Amino acid replacements in a minibinder directed at a putative pre-16S rRNA nuclease

The target is a putative pre-16S rRNA nuclease from Eubacteriales.

Target sequence: MKILGIDLGHARTGFAVSDESGFLASPIGVVPSYNWEKLLPVAAEKIKETGAQKAVVGLPKNMDGTEGESAQNARAFGEKLEALAKVPIIFWDERCTTITAHGYLNESNVRGKKRKAVVDAVAATVILQGYLDAERLKK

Starting binder sequence: NKEREEEREMDEEMILRSEAFIEFLREAMEEVMELDDGDEDEMEMMLRWIRSLVRFWQRKKRRYQRRLAAL

Predicted starting complex, target first:
Amino acid sequence: MKILGIDLGHARTGFAVSDESGFLASPIGVVPSYNWEKLLPVAAEKIKETGAQKAVVGLPKNMDGTEGESAQNARAFGEKLEALAKVPIIFWDERCTTITAHGYLNESNVRGKKRKAVVDAVAATVILQGYLDAERLKK
Amino acid sequence: NKEREEEREMDEEMILRSEAFIEFLREAMEEVMELDDGDEDEMEMMLRWIRSLVRFWQRKKRRYQRRLAAL
């Protein structure tokens, strides 16, 4: 099944999608993080356009493992998206994966709008790939 | 047979997808290097991170290449 990956950021929201068999994630774009009246339909349209049957939303926890406002927002976004798009939403904590590069992304003080855009374009793909790899190990 | 052909086609697709994302990452490294803001520490940290992702996806690609060669 195809699975959509979502990285809900403050300024930008990134999207990725898996292949039909769920082996590899690929980036499909970044949009501004509009207010949710606009962002939720955009995310739902990405699910529809890709034919994804599930979506994975990154869960940005604090360095100490607690959930702050960003994680709470990601959960609320996912619940509203599930109601709108009618597909299961999985919250994925990237810290619980064997793919290690995302820790640099969360801890880096990346400057410049262009460098930040590059990071955001990659992050959704890494989040989705971590989920796909973890699911493959369970089988 | 059909089953073997489907496996071959799947491995070929995975190789192409891995190559596409590796190229995406290489283009991202070029964009990072072209920024003229003078913050070399942040630039080096981003480049190191992206290079680790390139290595990760190269390993995935090589796994599929080996599977394809064995068919």

All structures and binding effects described here are computed, and however plausible, none has been measured.

The first mutant is Phe24Asp, in the binder's first helix, where the phenylalanine rests against target Pro27 and Ala121. It is predicted to weaken binding severely relative to the starting sequence, which remains the parent. No reliable complex is obtained, probably because a small, charged carboxylate is a poor substitute for a ring on this nonpolar surface.

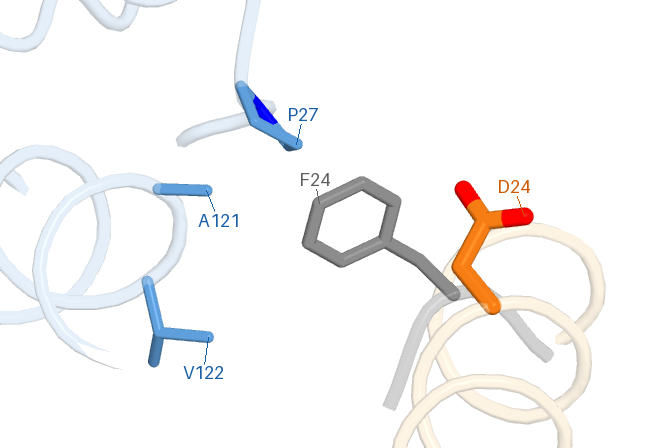
Phe24Asp overlaid on the parent pose near Pro27, Ala121 and Val122, with the old side chain in gray, the new one in orange and target residues in blue. Each close-up shows one of several predicted models, with close polar atoms joined by dashes; the text counts only contacts that most of the models share.

Leu25Val alters the next binder residue, which touches target Val122. This mutant comes out far behind in the prediction, and its placement on the target is uncertain. Valine is still hydrophobic, but it is shorter and less favorable in a helix, so lost reach or a less stable helix could be responsible.

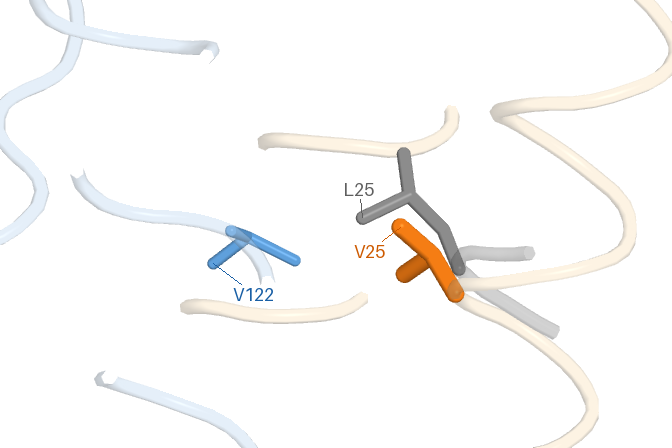
Leu25Val beside target Val122.

In the loop between the binder's helices, Asp37Trp replaces a residue that forms a salt bridge with target Arg115. The replacement is predicted to be very damaging. No dependable binding mode emerges, which suggests that this basic stretch of the target suits a compact acid better than a bulky, uncharged ring.

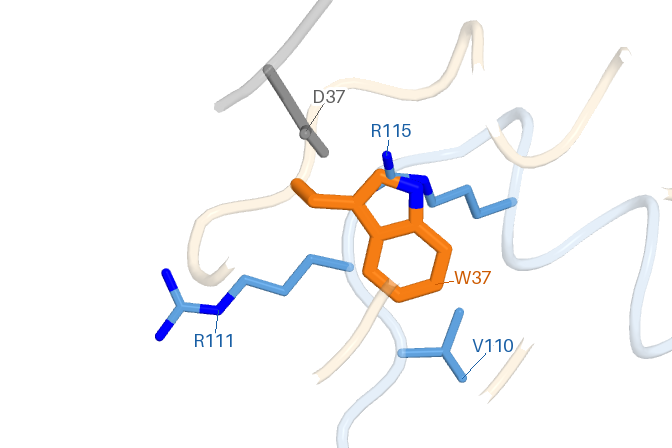
Asp37Trp superimposed on the parent pose, with target Val110, Arg111 and Arg115.

Phe21Asn removes a first-helix ring that lies against target Pro27 and Thr125. It is expected to hurt binding. The model cannot place the mutant with confidence, and the small polar amide presumably fails to cover the surface that the ring buries.

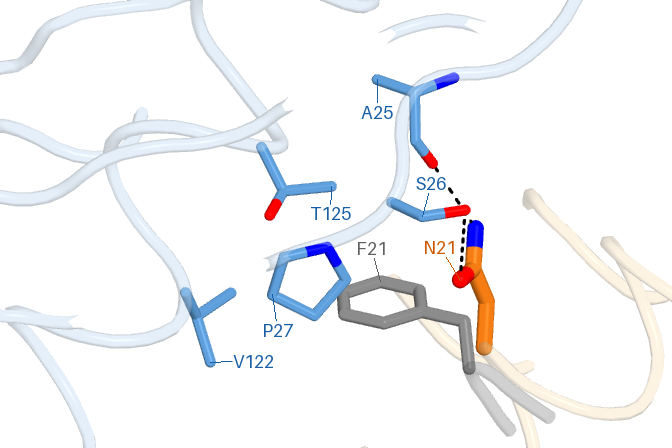
Phe21Asn with target Ala25, Ser26, Pro27, Val122 and Thr125.

Glu42Asp shortens a second-helix side chain that contacts target Val110 and hydrogen-bonds to the backbone of Arg111. The prediction is for diminished binding. Asp42 forms a salt bridge with target Arg115 instead, while binder Arg17 gains contact with target Leu24 and binder Lys60 loses it. Charge alone seems insufficient here, since the extra methylene of glutamate may be needed to reach the target backbone.

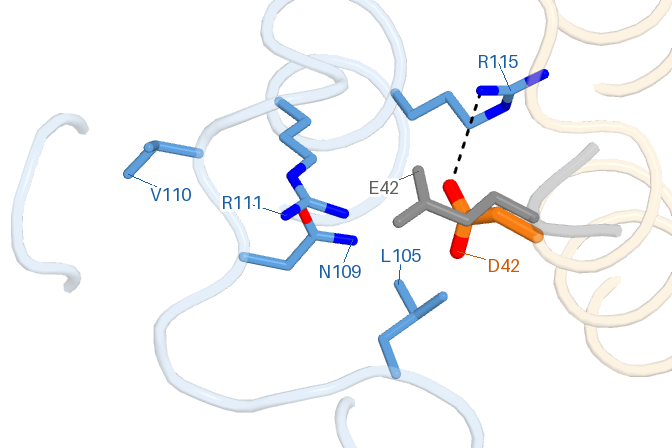
Glu42Asp near target Val110, Arg111 and Arg115.

Val32Asp lies near the end of the first helix, where the valine meets target Val118. The mutant falls behind the parent sequence in the prediction. Asp32 leans against target Arg115 and the binder shifts. Its Phe21, Phe24 and Glu31 find new partners, but its Met10, Arg17 and Leu25 lose contact with target Phe23, Asp19 and Val122, respectively. Putting a charge into a hydrophobic contact probably drives this rearrangement.

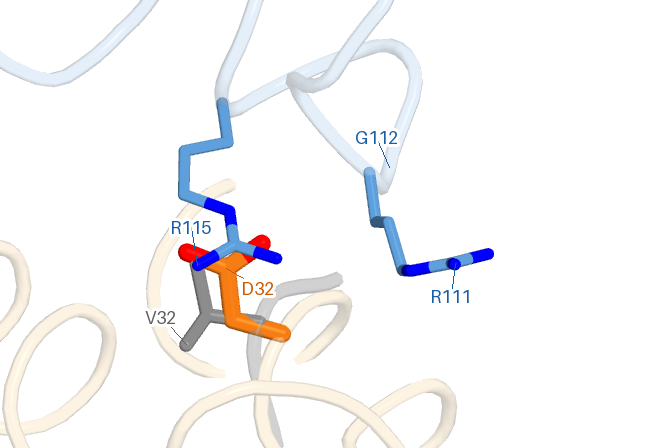
Val32Asp with the parent binder laid onto the new pose, near target Arg111, Gly112 and Arg115.

Trp49Phe changes a second-helix residue nestled among target Ala101, Tyr104, Val119 and Val122. It is predicted to weaken binding greatly, and no trustworthy pose results. Aromatic character is evidently not enough in this parent. Phenylalanine may fill the site too poorly, or a polar group on the ring may matter.

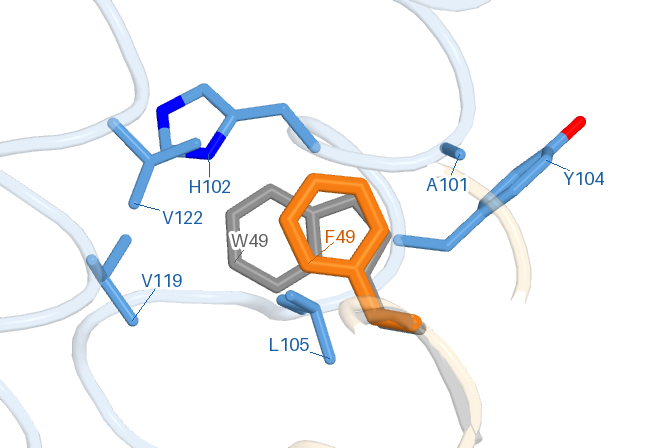
Trp49Phe amid target Ala101, His102, Tyr104, Leu105, Val119 and Val122.

Met14Tyr affects a first-helix methionine that touches target Asp19, Phe23 and Leu24. The replacement is expected to hurt considerably. The mutant has no well-defined position on the target, perhaps because a rigid ring cannot fit where the flexible methionine does.

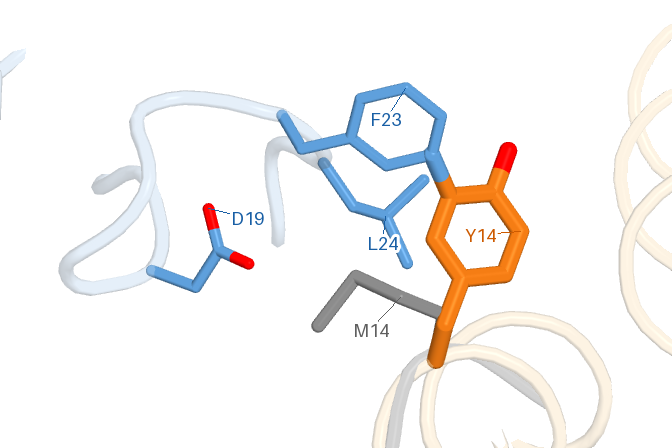
Met14Tyr next to target Asp19, Phe23 and Leu24.

Trp49Asp puts an acid in place of the binder tryptophan that contacts target Ala101, Tyr104, Val119 and Val122. A large loss of binding is predicted, again without a credible complex. Aspartate would leave much of this mostly nonpolar site empty and bring a charge into it. The starting sequence is still the parent.

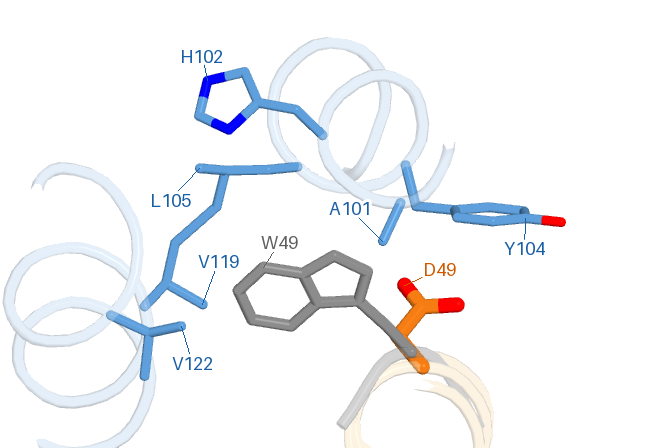
Trp49Asp overlaid on the parent pose, with target Ala101, Tyr104, Val119 and Val122.

Leu53Phe lies a turn further along the second helix, where the leucine touches target Val126. It is predicted to boost binding greatly and becomes the parent sequence. Phe53 keeps Val126 and also reaches target Thr97, Ile99 and Val122, so the larger ring probably fills space that leucine leaves open. The binder also repositions. Its Met10 moves from target Phe23 to Arg136 and Leu137, its Glu13 meets Phe23, and its Met14 leaves target Asp19 and Leu24. Part of the gain may come from this new fit.

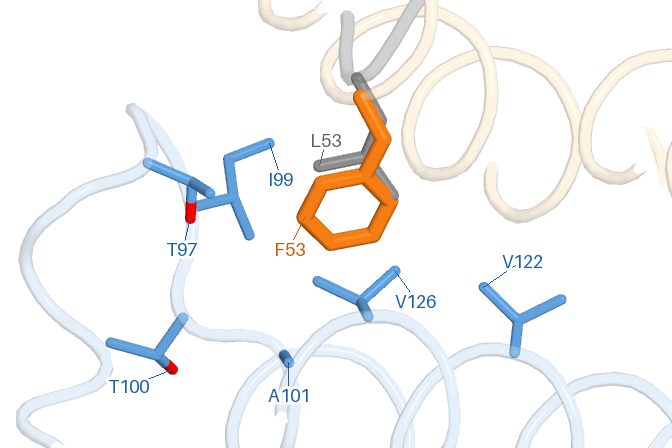
Leu53Phe with the preceding binder laid onto the new pose, near target Thr97, Ile99, Val122 and Val126.

Arg17Val is made in this new parent, where the first-helix arginine forms a salt bridge with target Asp133, hydrogen-bonds to the backbone of Gly22 and Phe23, and lies against Phe23 and the like-charged Arg136. The mutant is predicted to bind far more weakly and cannot be placed reliably. Valine has neither the length nor the polar groups for this network, whose value apparently outweighs any repulsion from target Arg136.

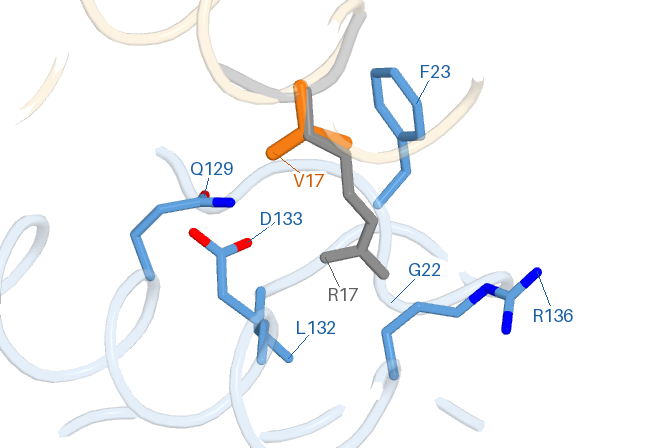
Arg17Val superimposed on the parent pose, with target Gly22, Phe23, Asp133 and Arg136.

Trp49Tyr replaces the binder tryptophan, which now contacts target Ala101, Tyr104, Leu105, Val119, Val122 and Ala123. It is predicted to strengthen binding and is carried forward with Phe53 as the parent sequence. Tyr49 retains Ala101, Leu105 and Val119 and adds target His102, although binder Asp37 loses its salt bridge with target Arg115. A slimmer ring with a polar tip may suit the space near His102. Phenylalanine and aspartate were tested before Leu53Phe, however, so the comparison does not isolate a role for the hydroxyl.

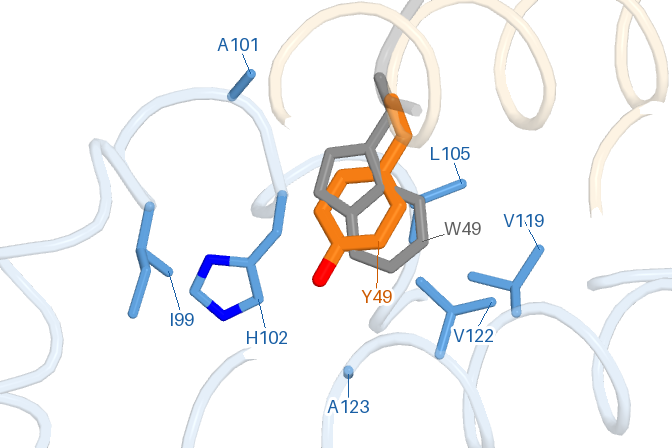
Trp49Tyr among target Ala101, His102, Leu105, Val119 and Val122.

Met43Phe changes a second-helix residue that rests on target Arg115. It is predicted to be tolerated, with no clear gain, and is not retained. Phe43 makes the same contact, suggesting that either nonpolar side chain can lie along the arginine.

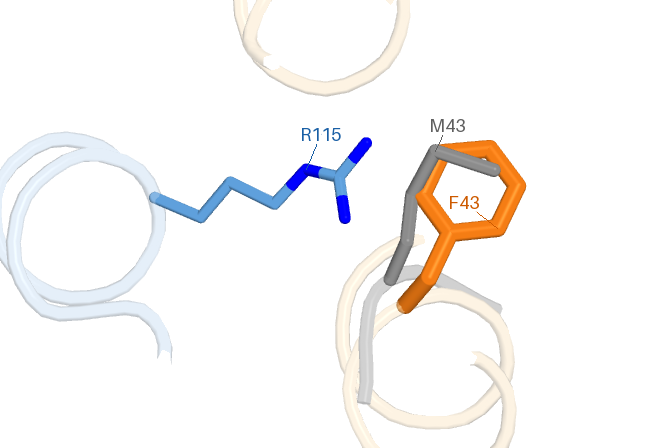
Met43Phe beside target Arg115.

Arg59Ile concerns a second-helix residue with no persistent contact to the target. Predicted binding is essentially unchanged, and the parent is kept. Ile59 likewise stays clear of the target, which probably explains the indifference, although binder Met45 picks up a contact with target Leu105.

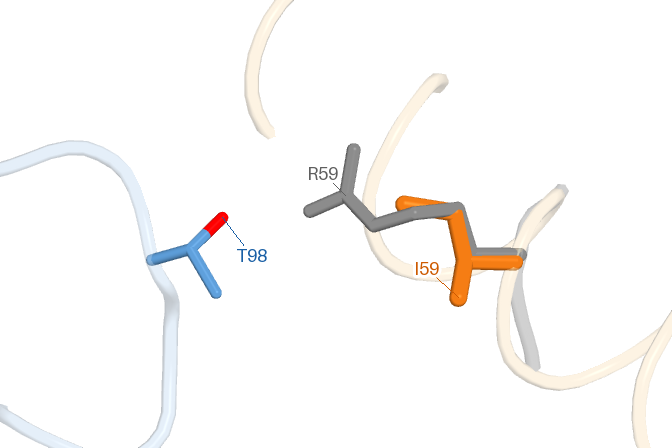
Arg59Ile with target Thr98.

Glu42Gly removes the binder side chain that, in the current parent, lies against target Val110 and Arg111 and hydrogen-bonds to the backbone of Arg111 and Gly112. It is predicted to diminish binding sharply. Gly42 makes no lasting contact, binder Asp37 loses a backbone hydrogen bond to target Arg115, and binder Glu13 and Leu16 come away from target Phe23. As with aspartate, the loss is consistent with glutamate anchoring the target loop, and glycine may also loosen the binder helix.

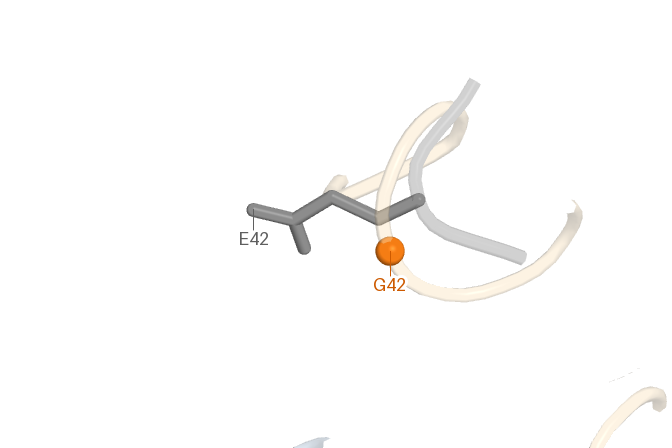
Glu42Gly with the parent binder laid onto the new pose and no target residue close enough to be drawn.

Phe56Arg exchanges a second-helix ring that touches target Cys96 and Thr97. The mutant comes out level with the parent in the prediction and is not adopted. Arg56 stays against Cys96 and hydrogen-bonds to its backbone. Elsewhere, binder Met45 gains target Leu105 and binder Trp57 loses target Thr97. The new interactions may roughly offset the lost packing.

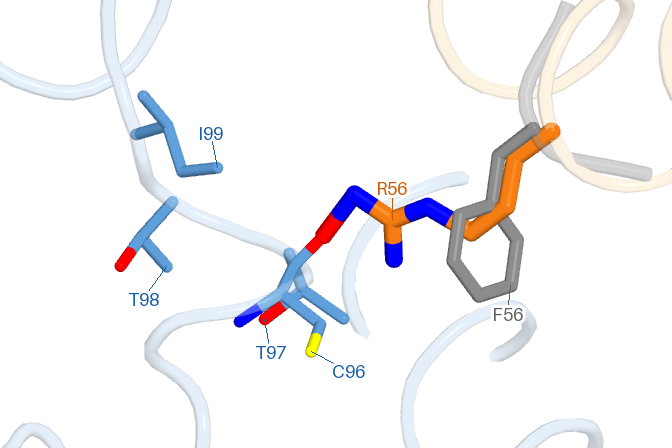
Phe56Arg near target Cys96, Thr97, Thr98 and Ile99.

Lys60Ala truncates a second-helix lysine that pairs with target Asp133. The replacement is expected neither to help nor to hurt appreciably, so the parent stands. Ala60 has no stable partner, while binder Phe53 gains contact with target Thr98. The salt bridge seems to contribute little, possibly because binder Arg17 also engages Asp133.

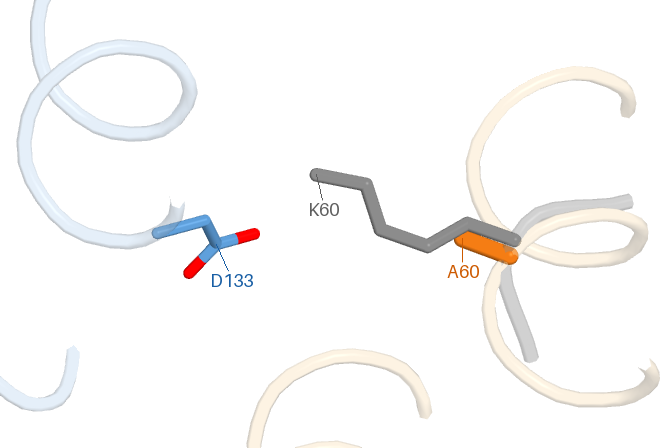
Lys60Ala with target Asp133.

Lys60Glu reverses the charge of the same binder residue opposite target Asp133. It too is predicted to be tolerated, and it is not carried forward. Glu60 makes no sustained contact, and binder Trp57 loses its contact with target Thr97. The side chain can probably turn toward solvent, which would explain why charge matters so little here.

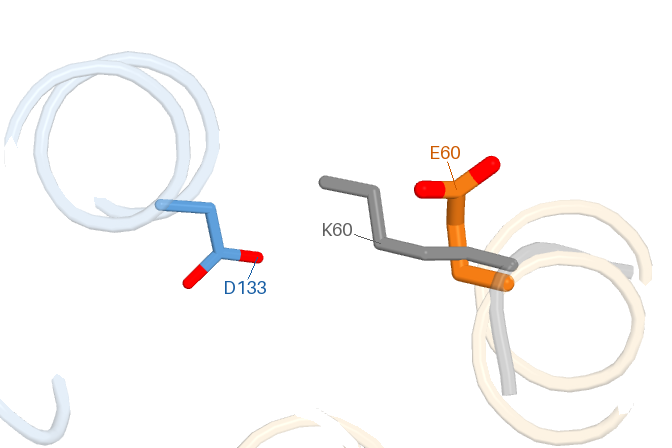
Lys60Glu with target Asp133.

Glu31Thr shortens a first-helix residue that lies against target Val118. The prediction shows little difference, and the parent is unchanged. Thr31 only grazes Val118, so the original contact appears to be a minor one.

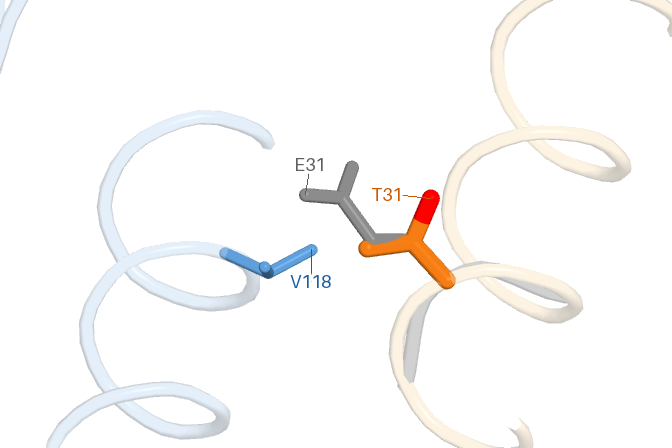
Glu31Thr beside target Val118.

The best design overall is Trp49Tyr/Leu53Phe. It is predicted to bind far more strongly than the starting sequence, and its interface is modelled with confidence.

Final binder sequence: NKEREEEREMDEEMILRSEAFIEFLREAMEEVMELDDGDEDEMEMMLRYIRSFVRFWQRKKRRYQRRLAAL

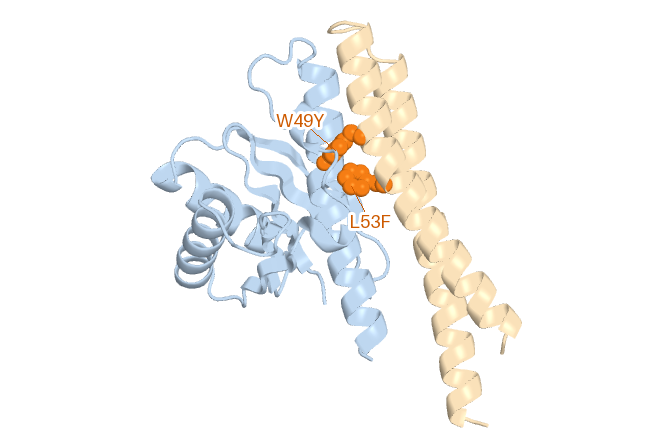
The whole final complex, with the target in pale blue, the binder in pale orange and the side chains that differ from the start as orange spheres.

The predictions favor a binder that covers the target's Val119, Val122, Thr125 and Val126 surface and nearby Pro27 with well-fitted rings. These are phenylalanines at binder positions 21, 24 and 53 and, alongside Phe53, a tyrosine at 49 reaching toward target Ala101 and His102. Binder Met14, Leu25 and Val32 are also preferred to the alternatives tested, although those comparisons precede the repositioning that accompanies Leu53Phe.

Around this core, the predictions favor polar side chains that can reach the target backbone. Binder Arg17 spans target Gly22 and Asp133, while binder Asp37 and Glu42 hold the basic segment from target Arg111 to Arg115. Binder positions 31, 43, 56, 59 and 60 accept the replacements tried with little predicted effect. The changes to avoid are small polar or charged residues at the hydrophobic contacts, shorter side chains at binder positions 17, 25 and 42, and bulky rings at 14 and 37.